The starting design is a three-helix minibinder of 65 residues, modelled with its second helix and C-terminal end resting against a bacterial DUF5329 domain-containing protein.

Target sequence: MAGLRTSSVPSSKLFDLSRVAAATLVAAVFSSHAHADVPDADRHEVTYLLEYLRTSGCEMERNGKKHNSESAYSHVKKKYEYFRDKIKTSEDFVEYSATKSTMSGNYYHVFCGSEPAERTQDWLLEELRRYRAKNSG

Starting design: SMSRRERLKARSNRIIARAEELLQEGSPDNVKELVSLYKQLKSIREEGGYSSPAANAYIEALDEL

Folding the sequences together gives this model.
Amino acid sequence: MAGLRTSSVPSSKLFDLSRVAAATLVAAVFSSHAHADVPDADRHEVTYLLEYLRTSGCEMERNGKKHNSESAYSHVKKKYEYFRDKIKTSEDFVEYSATKSTMSGNYYHVFCGSEPAERTQDWLLEELRRYRAKNSG
Amino acid sequence: SMSRRERLKARSNRIIARAEELLQEGSPDNVKELVSLYKQLKSIREEGGYSSPAANAYIEALDEL
Repeated sequence: MAGLRTSSVPSSKLFDLSRVAAATLVAAVFSSHAHADVPDADRHEVTYLLEYLRTSGCEMERNGKKHNSESAYSHVKKKYEYFRDKIKTSEDFVEYSATKSTMSGNYYHVFCGSEPAERTQDWLLEELRRYRAKNSG
Repeated sequence: SMSRRERLKARSNRIIARAEELLQEGSPDNVKELVSLYKQLKSIREEGGYSSPAANAYIEALDEL
């Protein structure tokens, strides 16, 4: 994409091109891993948790901004695919993909109807426990 | 001798150049260094009082990771 033009441009155009370049590079990080399938031993648990998030109807707060459950799903799935090489368990999936902003360290929270806000980490780990209890016996 | 603002600008530009290299590589092994660079850009802005359109663009984009 030749949308970056930094040489000899006016300050306003340079500012705009810098924003496009930064956004493009960060988006490319997500895109390079967005295709990956889930081929590990914990695939069914990760798939379950992703679908649990997606269909929850809850909002997820990231860095002070709220996102609906579909947007939250998309974000967590992209982080999962990005960190795939480091994720060996379902708990790793929650830690790397759904716990907190990688850059800021701010914890993600879910808002489900009138329920008190919970850390997304705790909310998913509790559901993982319930899922494992049903599937183990 | 360089002024404080000129030193902060030079640091900011070096940090941006390094962040760009790491983002182009795209490896999750670079995340610790990206976090460090992100924090340095924010500190230069918030504590140092120096900002630029480029630095702000990278801070905003990295907030999504």

The binder's second helix runs from target Tyr82, Phe83 and Lys86 to the target loop bearing Thr102, Met103 and Ser104. Its C-terminal residues reach target Arg62, Asn63 and Lys79, while its first and third helices flank a largely hydrophobic segment near the target's N-terminus. All structures and binding outcomes described here are computed rather than measured. Each design makes one substitution in the reference, the best binder so far, which is initially the starting design.

The p.Leu34Met variant is predicted to engage the target far less strongly than the reference. Leu34, in binder helix 2, lies against target Met103, whereas the methionine variant has no reliably placed complex. A more flexible side chain may support this contact poorly in the starting background.

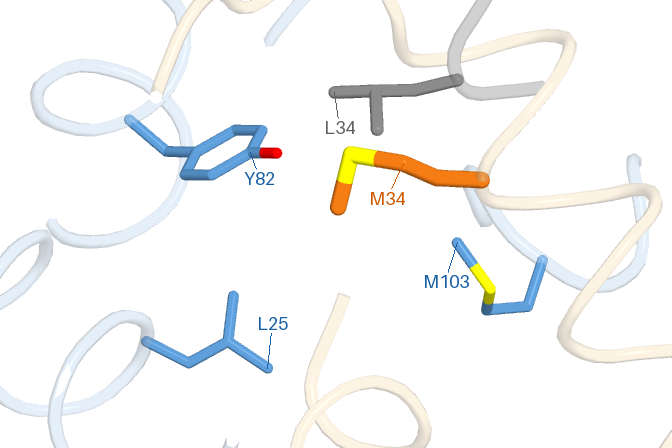
The p.Leu34Met site, with the old side chain in gray, the new one in orange, and target Leu25, Tyr82 and Met103 in blue. Throughout, dashed lines are the polar contacts of just the one model drawn; only those that persist from model to model count as bonds in the text.

Here p.Leu65Lys sharply lowers predicted binding. The binder's terminal leucine nestles among target Phe30, Tyr82 and Met103 and makes backbone hydrogen bonds to target Lys79 and Thr102. With lysine, no dependable arrangement emerges, probably because a charge is costly in such hydrophobic surroundings.

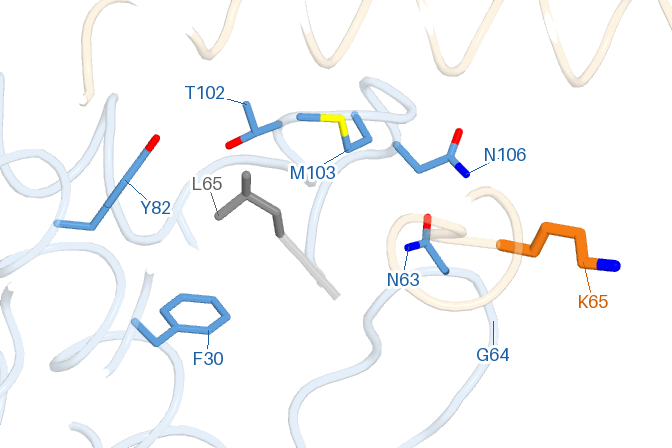
The p.Leu65Lys variant laid onto the earlier pose, near target Phe30, Tyr82, Thr102 and Met103.

As modelled, p.Pro28Met is a loss for binding. Proline, at the start of binder helix 2, contacts target Tyr82 and Phe83; methionine reaches target Phe83, Lys86 and Tyr96. The binder shifts, its Ser27 and Val31 leaving target Tyr82 and its Leu34 leaving target Met103, which suggests that the longer side chain displaces the helix.

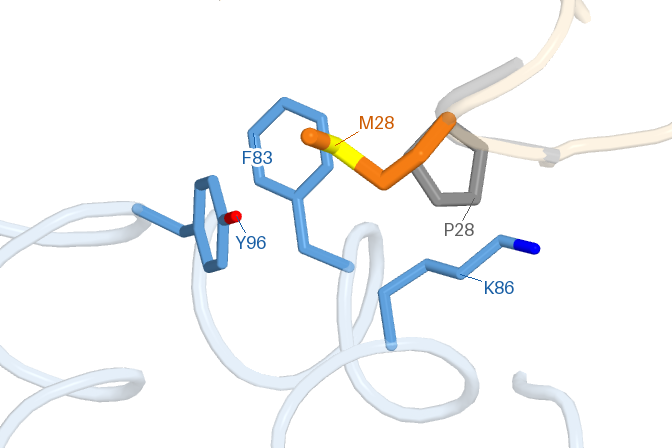
The p.Pro28Met site with target Phe83, Lys86 and Tyr96, the old binder laid onto the new pose.

The calculations indicate that p.Pro53Trp is roughly neutral toward complex formation. Both residues, in binder helix 3, touch target Phe15, and the large indole ring finds no additional partner.

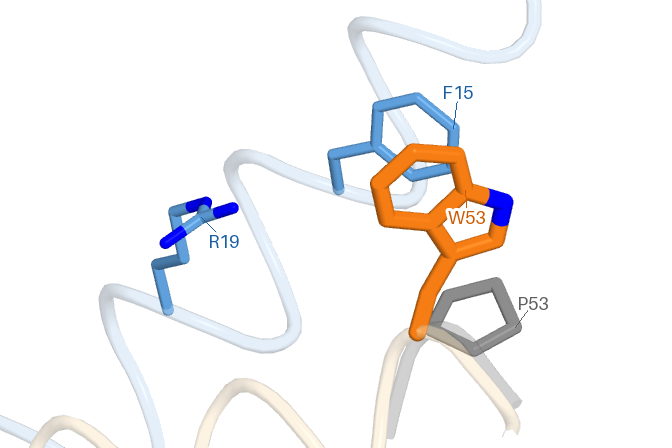
The p.Pro53Trp site beside target Phe15 and Arg19.

With p.Ser27Thr in place, the binder is predicted to match the reference. Ser27, in the loop before binder helix 2, makes a backbone hydrogen bond to target Tyr82, which threonine only grazes. That bond alone therefore seems dispensable.

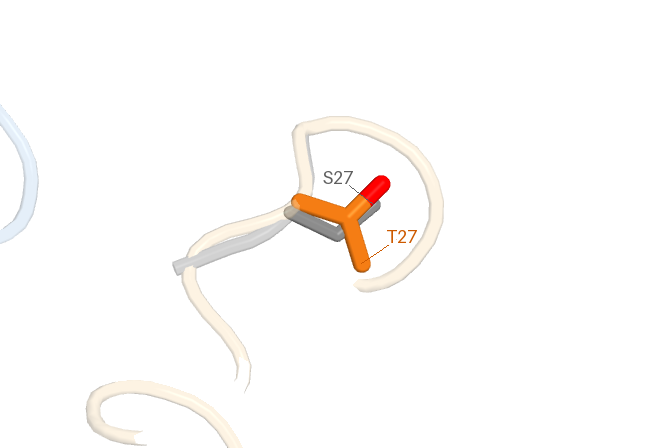
The p.Ser27Thr site, with no target residue close enough to be drawn.

For the p.Glu20Ala variant, computed binding is stronger than that of the reference. Glu20, in binder helix 1, lies against target Leu25. Alanine hardly reaches that leucine, and binder Gln24 takes up the contact. Removing a carboxylate from beside a hydrophobic side chain may account for the gain. This design becomes the reference.

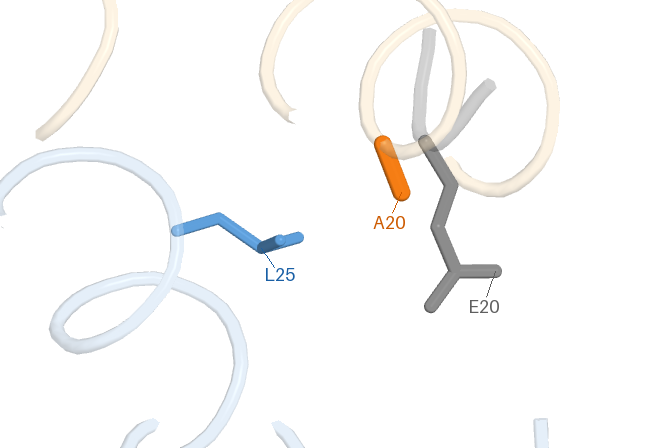
The p.Glu20Ala site beside target Leu25.

The p.Pro28Ser variant is predicted to engage the target about as strongly as the reference. Proline now contacts target Tyr82, Phe83 and Lys86; serine keeps the aromatic contacts and hydrogen-bonds to target Asp85 and Lys86. However, binder Asp29 comes close to target Asp85, and repulsion between them may offset the new bonds.

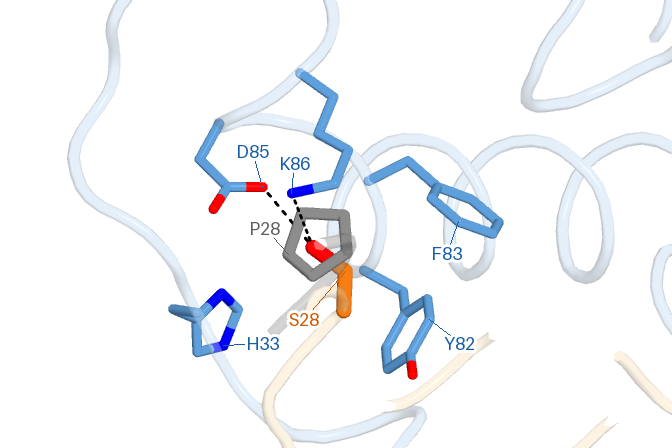
The p.Pro28Ser site with target Tyr82, Phe83, Asp85 and Lys86.

Here p.Leu62Ile greatly lowers predicted binding. Leu62, in binder helix 3, rests on target Met103, and the isoleucine variant cannot be placed with confidence. Hydrophobicity is conserved, so the likelier cause is branching at the β-carbon, which crowds a helical backbone.

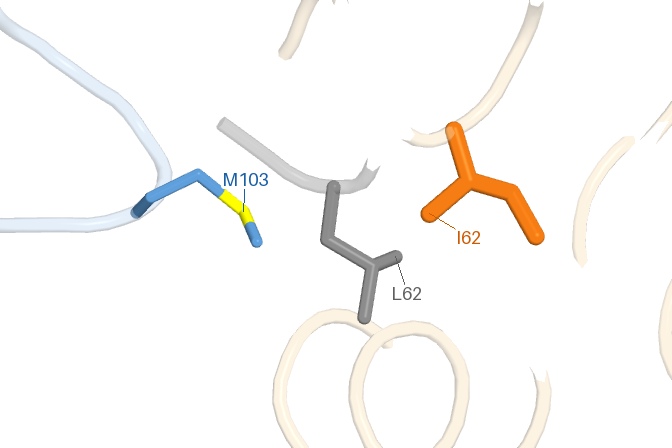
The p.Leu62Ile site beside target Met103.

In the models, p.Asp29Glu is of little consequence for binding. Asp29, in binder helix 2, forms a salt bridge with target Lys86, which the longer glutamate only brushes. The binder shifts, losing some contact with the target's N-terminal segment, while its Glu64 gains a possibly compensating backbone hydrogen bond to target His75.

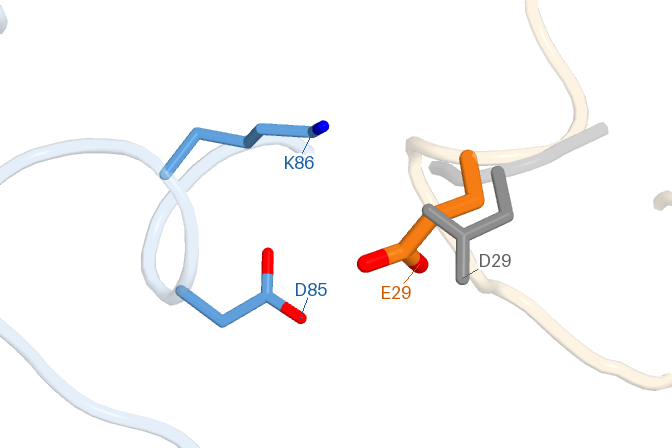
The p.Asp29Glu site with target Asp85 and Lys86.

The calculations indicate that p.Glu64Phe has little net effect on complex formation. At the end of binder helix 3, a salt bridge to target Arg62 gives way to packing against target Phe30, His75 and Lys78. Contacts elsewhere with target Arg19, Ala22 and Leu25 are lost, and the exchange appears to be an even one.

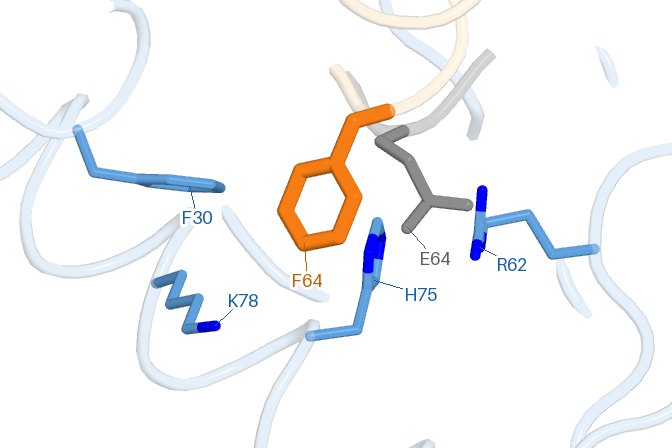
The p.Glu64Phe site with target Phe30, Arg62, His75 and Lys78.

With p.Leu23Trp in place, the binder is predicted to fall far short of the reference. Leu23, in binder helix 1, touches target Val29; tryptophan instead lies against target Leu25 and hydrogen-bonds to its backbone. The binder moves and gives up contacts, including that of its Val35 with target Thr102, suggesting that the ring is too bulky for the original fit.

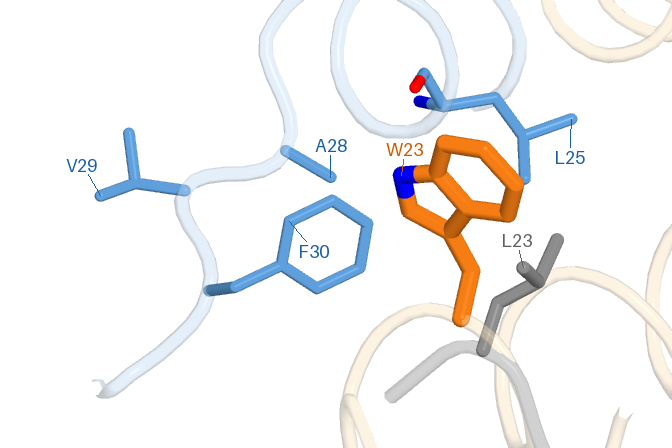
The p.Leu23Trp site with target Leu25, Ala28, Val29 and Phe30.

For the p.Gly26Leu variant, computed binding is much weaker than that of the reference. This binder loop glycine skims target Val29, Ser32, His33 and Tyr82, and leucine yields no convincing complex. There may be no room for a large side chain, or the turn may need the backbone freedom of glycine.

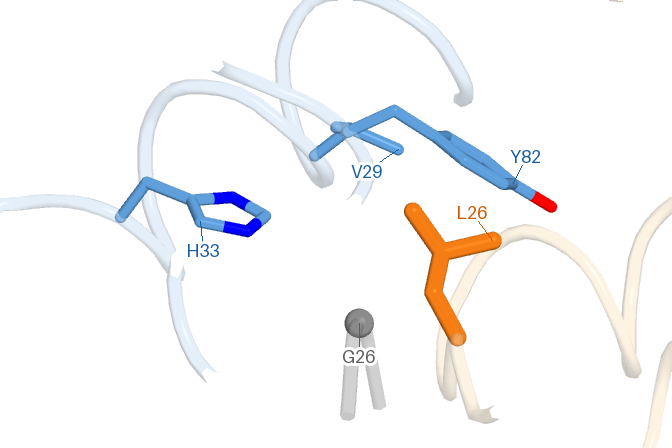
The p.Gly26Leu site with target Val29, His33 and Tyr82.

The p.Tyr58Met variant is predicted to engage the target more strongly than the reference. Tyr58, in binder helix 3, contacts target Ala22 and Leu25, whereas methionine has no consistent target partner. Binder Val31 replaces Val35 against target Thr102, and binder Gln24 and Ala57 release target Leu25 and Arg19. These changes, mostly losses, do not readily explain the gain. The design, which retains p.Glu20Ala, becomes the reference.

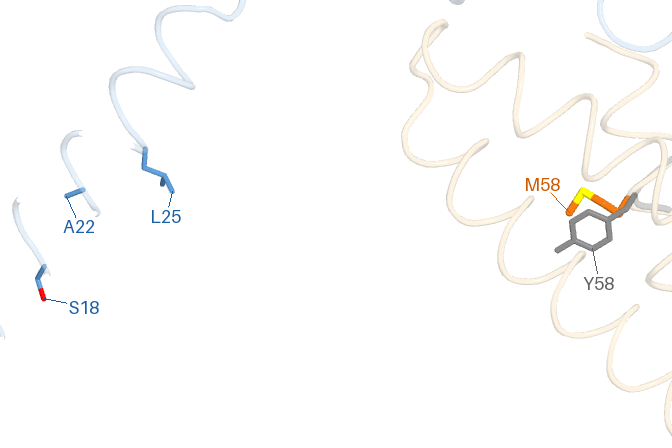
The p.Tyr58Met site with target Ser18, Ala22 and Leu25.

In this background, p.Leu34Met keeps predicted binding steady. Methionine now lies against target Met103 just as leucine does. The same substitution is very damaging in the starting design, so its effect appears to depend on the rest of the binder.

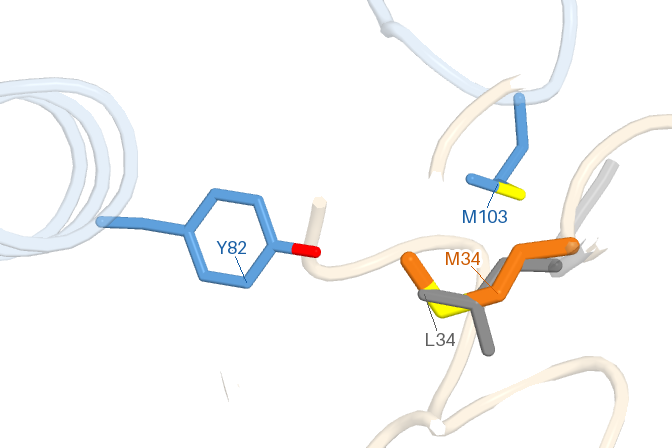
The p.Leu34Met site with target Tyr82 and Met103.

As modelled, p.Ser27Val is a heavy loss for binding. The backbone hydrogen bond to target Tyr82 is replaced by contact with target Phe83, and the binder shifts so that its Pro28 and Val31 also leave Tyr82. Since the similarly shaped threonine is tolerated, albeit in an earlier background, the missing hydroxyl is a likelier cause than branching.

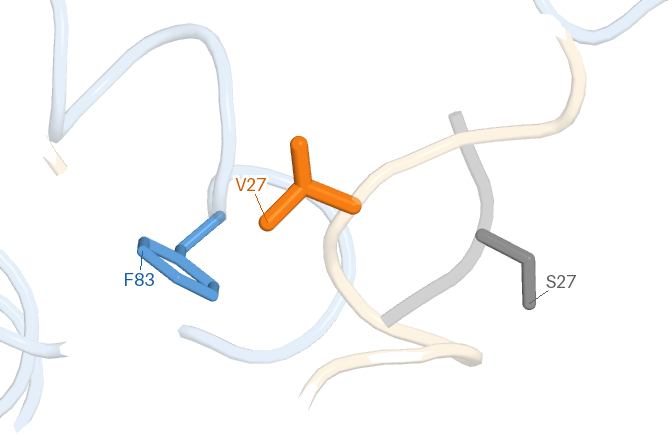
The p.Ser27Val site with target Phe83, the old binder laid onto the new pose.

The calculations indicate that p.Leu62Val strongly disfavors complex formation. Valine still reaches target Met103, and binder Asp63 gains a hydrogen bond to target Asn63, although binder Val31 loses target Thr102. The contacts hardly explain so large a drop, but valine shares its β-branching with isoleucine, again suggesting that this shape suits the helix poorly.

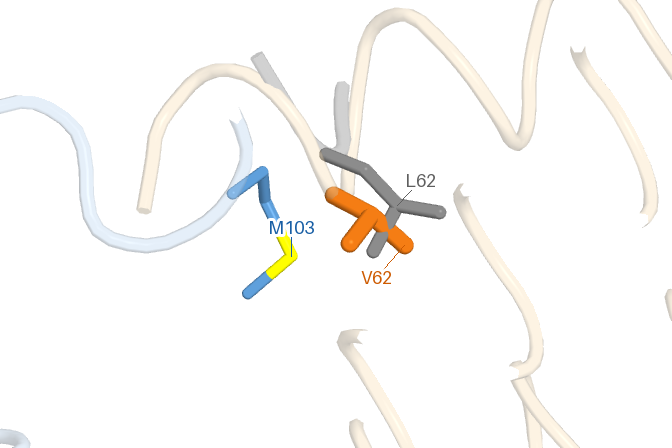
The p.Leu62Val site beside target Met103.

With p.Val31Met in place, the binder is expected to trail the reference by a wide margin. Both side chains, in binder helix 2, contact target Tyr82, Phe83 and Thr102. With methionine, however, the pose changes and binder Ser27 and Pro28 lose their hold on Tyr82, as though the extra length pries them away.

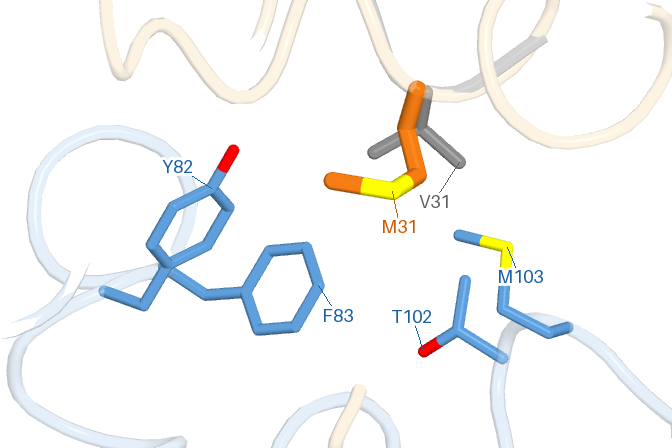
The p.Val31Met site with target Tyr82, Phe83, Thr102 and Met103, the old binder laid onto the new pose.

For the p.Val35Leu variant, computed binding is stronger than that of the reference. Either residue, in binder helix 2, meets target Met103. With leucine, binder Tyr38 gains contact with target Ser104, and binder Asp63 settles against target Asn63 with a backbone hydrogen bond. Binder Val31 and Leu62 lose target Thr102 and Met103, respectively, and a bond between the backbones of binder Leu65 and target Thr102 lapses. Leucine's greater reach and helix propensity may seat the helix better. This design becomes the reference.

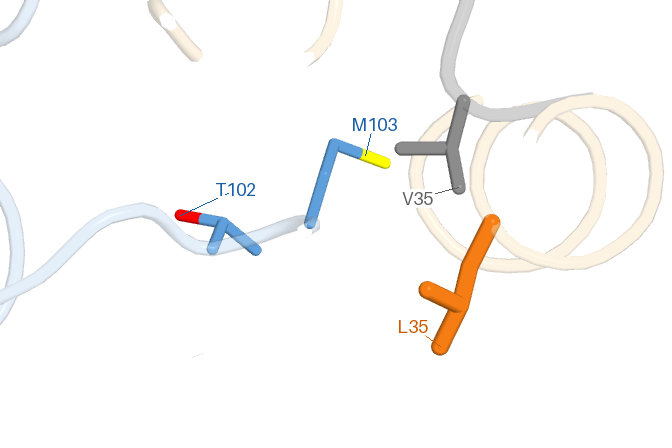
The p.Val35Leu site with target Thr102 and Met103.

The p.Glu25Val variant is predicted to engage the target about as strongly as the reference. Neither side chain, at the end of binder helix 1, keeps any contact with the target, which is consistent with the lack of effect.

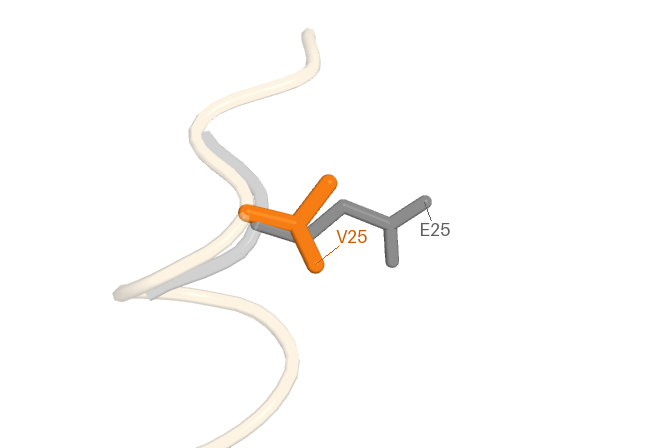
The p.Glu25Val site, with no target residue near enough to be shown.

The best design overall combines p.Glu20Ala, p.Val35Leu and p.Tyr58Met. Its complex is confidently modelled, and its predicted binding is far better than that of the starting design.

Final design: SMSRRERLKARSNRIIARAAELLQEGSPDNVKELLSLYKQLKSIREEGGYSSPAANAMIEALDEL

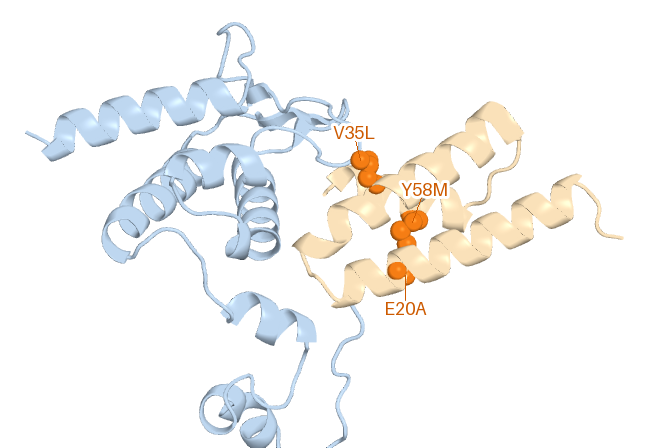
The whole final complex, with the target in pale blue, the binder in pale orange and the substituted side chains as orange spheres.

Against this target, the predictions favor an interface carried by binder helix 2 and the C-terminus. Around target Tyr82 and Phe83, they favor compact binder residues: glycine at 26, serine or threonine at 27, proline or serine at 28, and valine at 31. Around target Met103, they favor binder leucines at 34, 35 and 65, accompanied by Tyr38, with methionine at 34 tolerated only in an improved background. Polar contacts complete the site, with binder Asp29 facing target Lys86, binder Asp63 facing target Asn63 and Ser101, and binder Glu64 facing target Arg62 and His75, although either salt bridge can be traded for other contacts.

Contact with the target's N-terminal segment appears less valuable, since alanine at binder position 20 and methionine at 58 are preferred despite touching it less. The predictions argue against added bulk at binder positions 23, 26, 28 and 31, valine at 27, a β-branched replacement for Leu62, and lysine in place of the terminal leucine.